Biochemist: The target is the putative catalytic core domain of a MazG NTP pyrophosphohydrolase from Pseudomonadota, and the binder is a 92-residue minibinder.

Target: MRRKCRMTNIYKRALKTWGKEPQMLQVIEEMSELIKEILKNVNRKKDNLAEIIEETADVEIMLNQLKCCYDIEKQVEDYKAQKLLKIEKRLDDWERLKGKQTNE

Starting design: SFRLLAEALRNALATLLDELEDYDPSSPEDVEDARVIGRLFRAAARALGAAAGRSEPLTFEEALEVFKASYEDPEDARDFERKLRAIKRYVQ

Predicted structure:
Amino acid sequence: MRRKCRMTNIYKRALKTWGKEPQMLQVIEEMSELIKEILKNVNRKKDNLAEIIEETADVEIMLNQLKCCYDIEKQVEDYKAQKLLKIEKRLDDWERLKGKQTNE
Amino acid sequence: SFRLLAEALRNALATLLDELEDYDPSSPEDVEDARVIGRLFRAAARALGAAAGRSEPLTFEEALEVFKASYEDPEDARDFERKLRAIKRYVQ
Repeated sequence: MRRKCRMTNIYKRALKTWGKEPQMLQVIEEMSELIKEILKNVNRKKDNLAEIIEETADVEIMLNQLKCCYDIEKQVEDYKAQKLLKIEKRLDDWERLKGKQTNE
Repeated sequence: SFRLLAEALRNALATLLDELEDYDPSSPEDVEDARVIGRLFRAAARALGAAAGRSEPLTFEEALEVFKASYEDPEDARDFERKLRAIKRYVQ
């Protein structure tokens, strides 16, 4: 609870200091850095876990700032919960169908 | 603003184009990266067109000129153009 209040205060200070529009557009730039490191790892088989960790943290910070900017933390969390239930069902269905193909 | 949007989209594309410093069309990895960059470029051209009040995306040449104009250093603009033109088949 205290850590969440302090993080929210930092995001609000950043938005006030640097402006909402530049900070929301910064999300795009941070995402491109993560994309770059993923491409190196997946497509080029580079061992760049440290870089992936760094860029993942940068993107998470920017997404938290975005949720604070639009005041959508709860709506995002509710949608994630709903989506995860759907993903779990798709996984269960996939595994059941794959078992039928193997037994048949 | 249009200027801030163009700069953010340019920076994102430039970051990805750094992987294709010397694009090799015979490299499966380079082709895979180029396809990703191509999709992002087309999305950027659509966003810039909308921001300019148009019903259609900017053309390749229109979007490229917007990105080049956003650079302060002409060497950076030329480098961006060179890398992007090397994968032009994926960005049109």

How does it sit?

Structural biologist: All structures and binding outcomes here are computed, not measured. The binder's first two helices lie against a helical stretch of the target.

On helix 1, Leu4 meets target Glu21, Asn11 hydrogen-bonds to target Glu29, and Thr15 rests against target Glu33 and Lys36. Binder Leu16 covers target Ser32, Ile35 and Lys36, while binder Glu19 pairs with target Lys40. On helix 2, Glu29, Asp30, Glu32 and Asp33 gather around target Asn43 and Arg44.

Biochemist: Do the binder changes Glu7 to Val, Ala8 to Thr and Leu16 to Arg favour or disfavour binding?

Structural biologist: They strongly disfavour predicted binding, and the mutant has no reliable placement. The original Glu7 and Ala8 only graze the target. Arginine at 16 would bring positive charge beside target Ile35 and Lys36, a plausible cause, though not an isolated one.

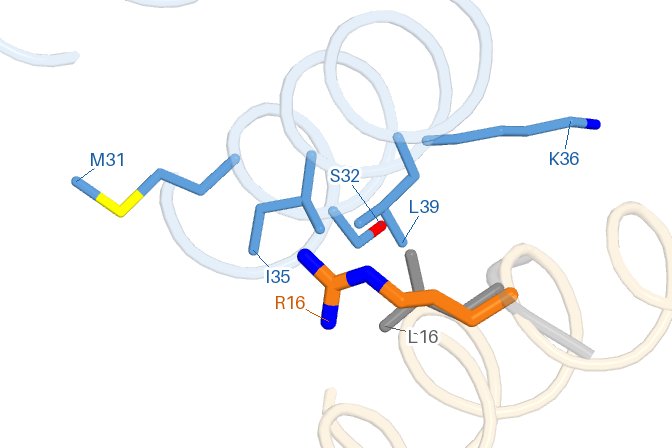
Leu16 to Arg, laid onto the earlier pose near target Ile35 and Lys36, with the old side chain gray, the new orange and target residues blue. These views use one predicted model apiece and draw its polar contacts as dashes; the text follows the consensus of the predictions, so the two can differ.

Biochemist: Is Leu16 to Glu, with Glu29 to Leu and Leu40 to Ile, an upgrade?

Structural biologist: No, a large predicted downgrade, with no dependable pose. Binder Glu29 normally lies against target Asn43 and Arg44, and Leu40 brushes target Ile35. With either charge at 16 faring badly, I suspect that spot prefers a hydrocarbon.

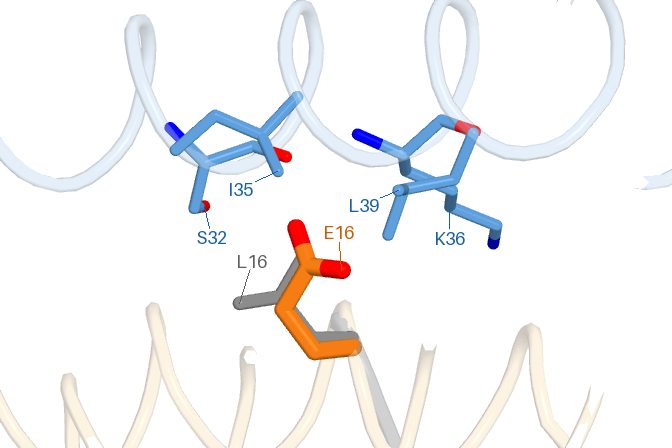
Leu16 to Glu, laid onto the earlier pose near target Ser32, Ile35 and Lys36.

Biochemist: How do Asn11 to Ser and Ala12 to Val alter the interaction?

Structural biologist: The modelled interaction is diminished, and the pose is uncertain. Serine may fall short of asparagine's hydrogen bond to target Glu29, and valine may crowd target Ile28 and Ser32, which alanine just touches.

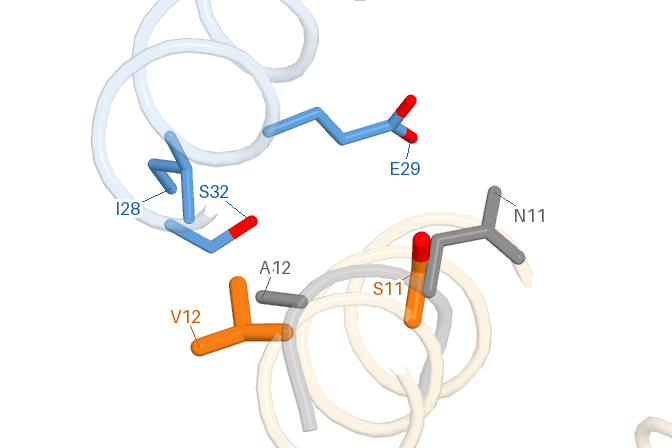
Asn11 to Ser and Ala12 to Val, with target Ile28, Glu29 and Ser32.

Biochemist: Is Asp33 to Trp worth pursuing?

Structural biologist: No, it is predicted to bind far worse, without a settled pose. The aspartate touches target Leu39, hydrogen-bonds to Asn43 and forms a salt bridge with Arg44. A bulky, neutral indole presumably cannot replace that polar network.

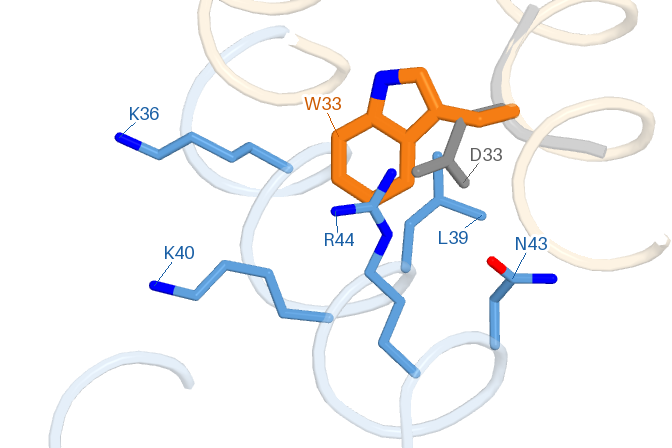
Asp33 to Trp, with target Leu39, Asn43 and Arg44.

Biochemist: Your call on Thr15 to His with Leu16 to Ala: keep, cut or indifferent?

Structural biologist: Cut; predicted binding worsens sharply, and no convincing pose emerges. Histidine may fit poorly against target Glu33 and Lys36, while alanine would strip away most of leucine's cover over target Ile35.

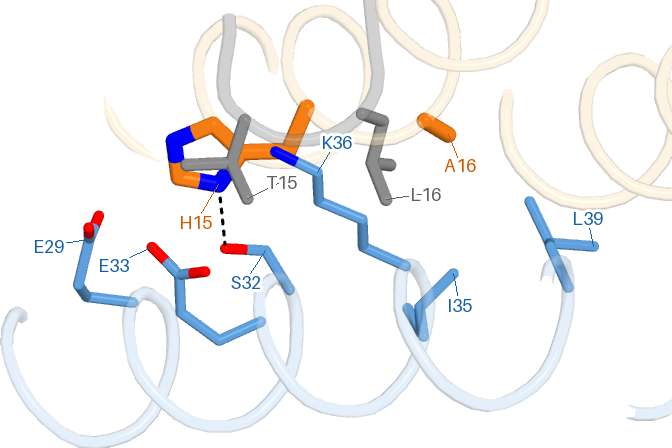
Thr15 to His and Leu16 to Ala, with target Glu33, Ile35 and Lys36.

Biochemist: What do Glu29 to Arg, Glu32 to Ala and Asp33 to Leu do for binding?

Structural biologist: They heavily disfavour it in the prediction, and the placement is unreliable. All three original acids contact target Asn43. Removing them sacrifices Asp33's salt bridge, and the added arginine could repel target Arg44.

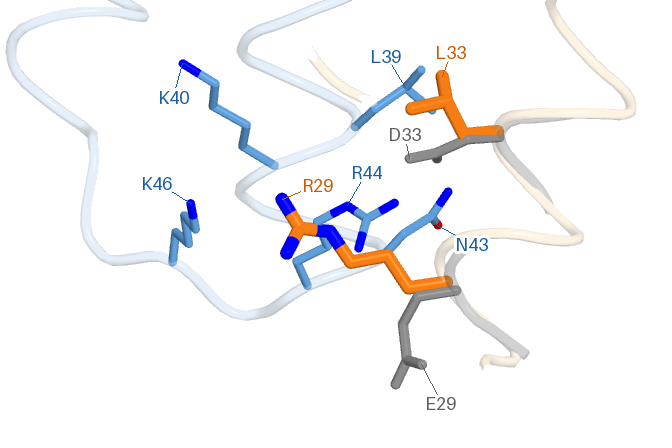
Glu29 to Arg and Asp33 to Leu, laid onto the earlier pose near target Asn43 and Arg44.

Biochemist: Would Arg10 to Lys, Tyr23 to Phe and Leu40 to Phe be an upgrade?

Structural biologist: Yes, a predicted upgrade, and this mutant becomes the incumbent. Binder positions 10 and 23 make no lasting target contact before or after. On helix 2, Phe40 grazes target Ile28 where leucine grazed Ile35, and binder Glu29 loses its packing against target Asn43. These contacts don't explain the gain.

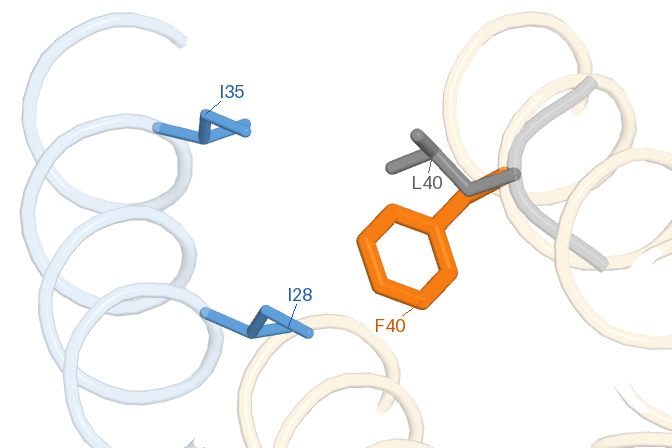
Leu40 to Phe, with target Ile28 and Ile35.

Biochemist: On that incumbent, what is the effect of Leu4 to Met with Asn11 to Val?

Structural biologist: The computed interaction is diminished. Methionine reaches target Pro22 as well as Glu21, but valine rests against target Glu29 with no way to hydrogen-bond. Binder Glu19 also shifts toward target Arg44, losing Lys36 and its salt bridge with Lys40. The lost polar contacts may outweigh the added packing.

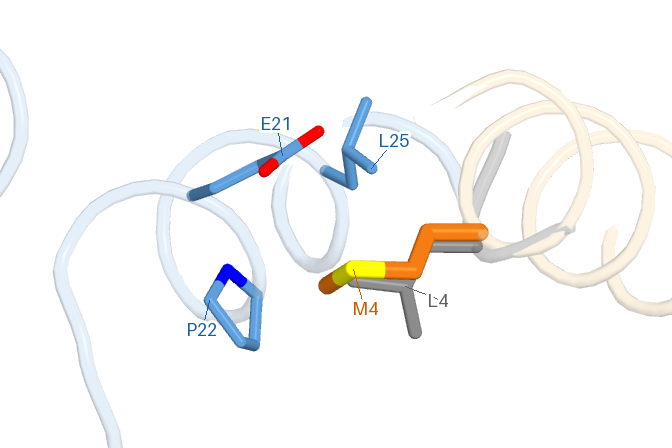
Leu4 to Met, with target Glu21, Pro22 and Leu25.

Biochemist: Does Arg39 to Ala merit pursuing?

Structural biologist: Yes, it is expected to bind better, and becomes the incumbent. Neither side chain at this helix 2 position steadily touches the target, so the effect looks indirect. Perhaps shedding a positive charge helps near a face rich in lysine and arginine.

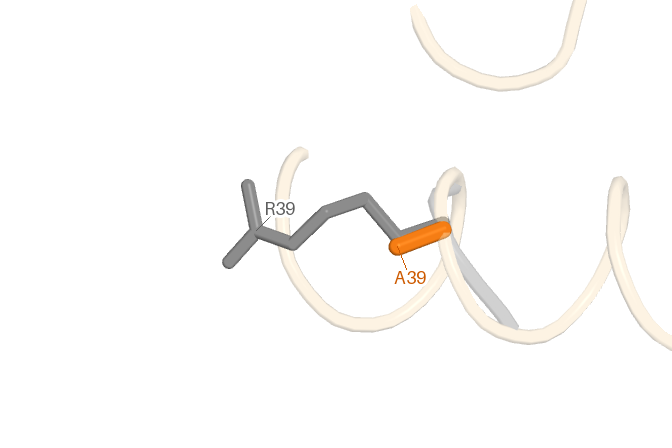
Arg39 to Ala, with no target residue close enough to draw.

Biochemist: Keep, cut or indifferent on Glu19 to Asp with Val36 to Leu?

Structural biologist: Cut; modelled binding falls steeply. The incumbent's Glu19 forms salt bridges with target Lys40 and Arg44, whereas the shorter aspartate merely touches Lys40. Leu36 adds target Ile35 to valine's contact with Leu39, but binder Leu16 loses target Lys36 and binder Asp33 loses target Leu39.

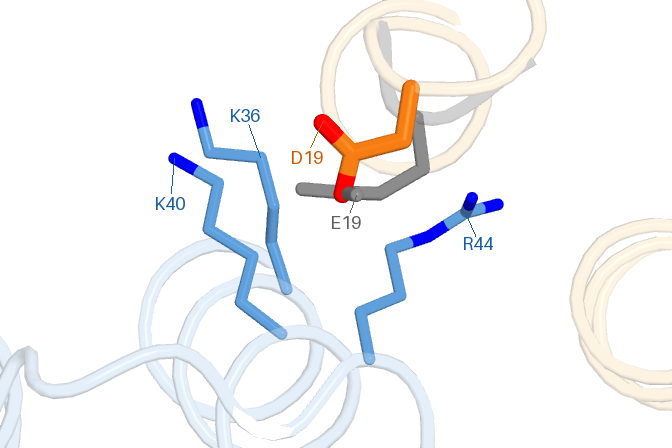
Glu19 to Asp, with target Lys36, Lys40 and Arg44.

Biochemist: Does Asp30 to Asn favour binding?

Structural biologist: It strongly disfavours predicted binding. The salt bridge with target Arg44 dwindles to a glancing contact. Binder Glu19 gains target Leu39 but loses its bridge to Lys40, and binder Leu16 slips off target Lys36. Asparagine is nearly aspartate's shape, so the missing charge is the likely cause.

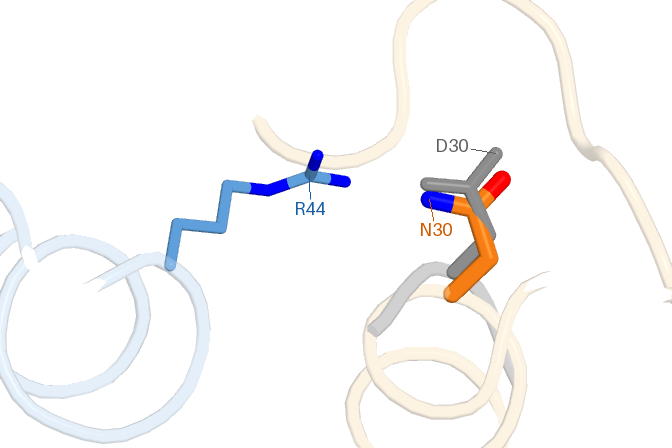
Asp30 to Asn, with target Arg44.

Biochemist: Do Ala8 to Val, Thr15 to Asp and Asp33 to Gln make an upgrade?

Structural biologist: No, a large computed downgrade. Val8 fits more closely against target Leu25 and Ile28, and binder Leu4 gains packing, though Leu16 loses target Ser32. Asp15 trades threonine's snug fit for a like charge beside target Glu33. Gln33 retains target Leu39 but loses the bonds to Asn43 and Arg44. Electrostatics probably outweigh the packing.

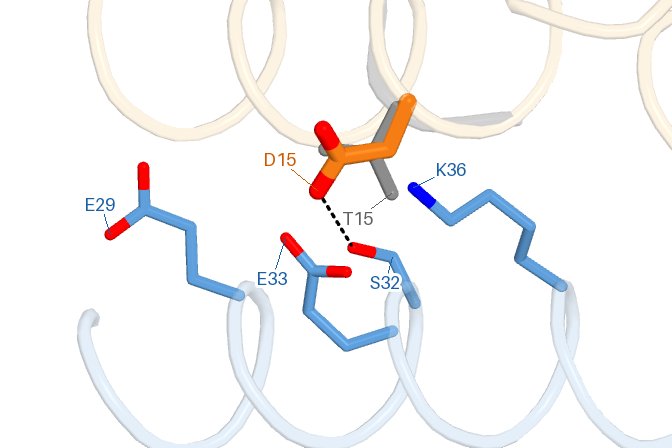
Thr15 to Asp, with target Ser32, Glu33 and Lys36.

Biochemist: How does the interaction respond to Leu5 to Met, Thr15 to Arg and Asp33 to Gln?

Structural biologist: It is diminished in the model. Position 5 still just brushes target Leu25. Arg15 adds salt bridges with target Glu29 and Glu33 and a hydrogen bond to Ser32, but Gln33 offers only a hydrogen bond to target Arg44. Binder Leu4 and Leu16 also lose target Glu21 and Ser32, respectively. Arginine may suit that acidic patch, yet the combination doesn't pay.

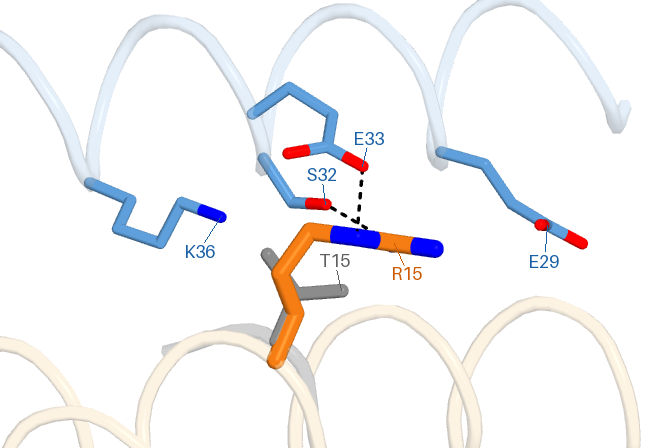
Thr15 to Arg, with target Glu29, Ser32 and Glu33.

Biochemist: Is the mutant with Asn11 to Gly, Glu19 to Asp and Tyr71 to Leu worth pursuing?

Structural biologist: No, its predicted binding is much worse. Glycine gives up the hydrogen bond to target Glu29 and may loosen helix 1. Asp19 again forms no salt bridge, and binder Leu16 loses target Lys36. Position 71, in a loop, has no steady target contact either way.

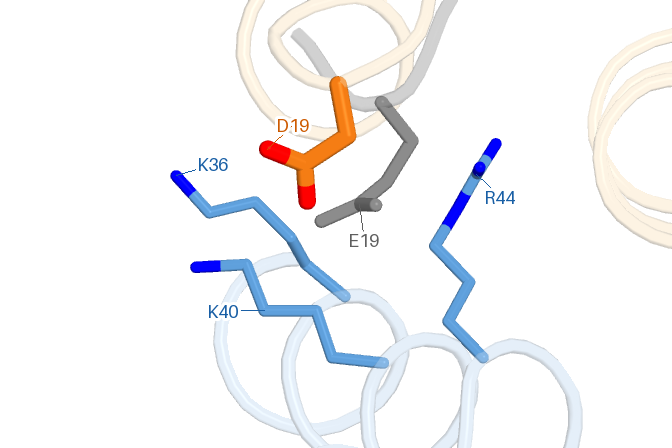
Glu19 to Asp, with target Lys36, Lys40 and Arg44.

Biochemist: What is your call on Leu16 to Tyr, Glu32 to Arg and Asp33 to Trp?

Structural biologist: Cut; expected binding worsens greatly, with no trustworthy pose. Trp33 alone was already damaging in the starting design. Tyrosine may be too large for leucine's place by target Ile35, and Arg32, by target Asn43, would add positive charge near Arg44.

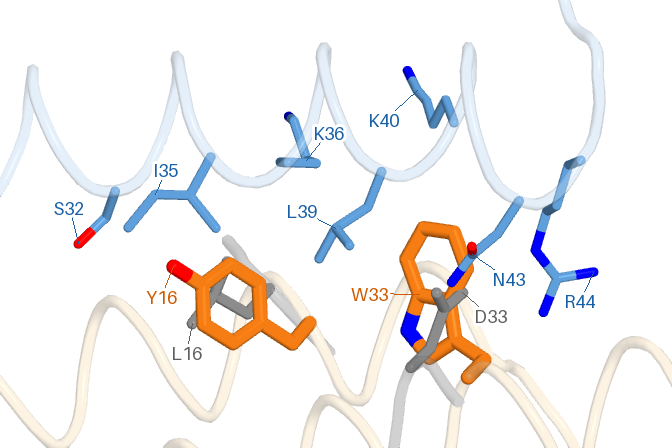
Leu16 to Tyr and Asp33 to Trp, with target Ile35, Asn43 and Arg44.

Biochemist: Do Glu32 to Ile and Leu84 to Met favour or disfavour binding?

Structural biologist: They favour predicted binding, giving a new incumbent. Ile32 lies against target Asn43 as glutamate did, and position 84, on helix 4, makes no steady target contact. Binder Glu19 loses target Lys36 and its bridge to Lys40, and binder Asp33 loses target Leu39, so the contacts leave this gain unexplained.

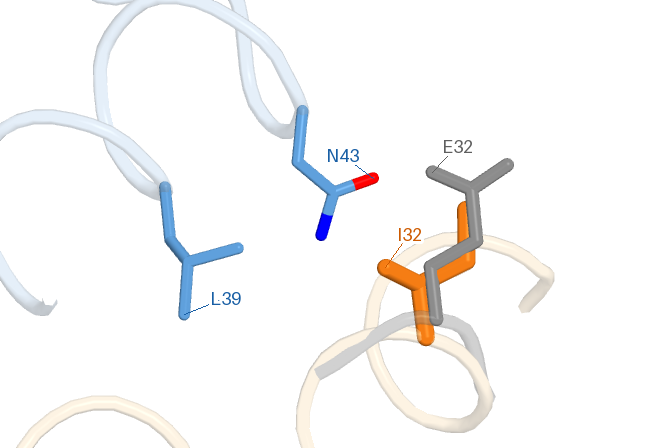
Glu32 to Ile, with target Leu39 and Asn43.

Biochemist: Which design comes out best overall?

Structural biologist: That last mutant, which carries Lys10, Phe23, Ile32, Ala39, Phe40 and Met84. It is predicted to bind far better than the start, with a confidently modelled interface.

Final design: SFRLLAEALKNALATLLDELEDFDPSSPEDVIDARVIGAFFRAAARALGAAAGRSEPLTFEEALEVFKASYEDPEDARDFERKMRAIKRYVQ

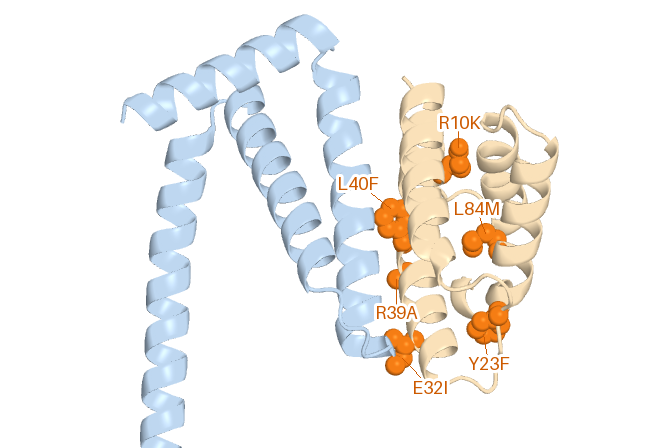
The final complex, target pale blue and binder pale orange, with side chains that differ from the start as orange spheres.

Biochemist: So what does this target want from a binder?

Structural biologist: Most clearly, the predictions favour aspartates at binder positions 30 and 33, both pairing with target Arg44, and Asp33 also hydrogen-bonding to Asn43. Single changes support both.

Evidence for helix 1 comes from combined changes. It favours leucine at 16 over target Ile35, polar asparagine at 11 by target Glu29, compact threonine at 15, and glutamate's reach at 19 toward target Lys40. In the final model, binder Asp18 also pairs with target Lys36, while binder Ala8, Leu9 and Val36 cover target Leu25, Ile28 and Leu39, respectively.

The predictions argue against neutralising either aspartate at 30 or 33, charging or resizing Leu16, shortening Glu19, or putting an acid beside target Glu33. They favour keeping those central contacts and varying the periphery, where position 32 accepts a hydrophobic side chain and alanine outperforms arginine at 39.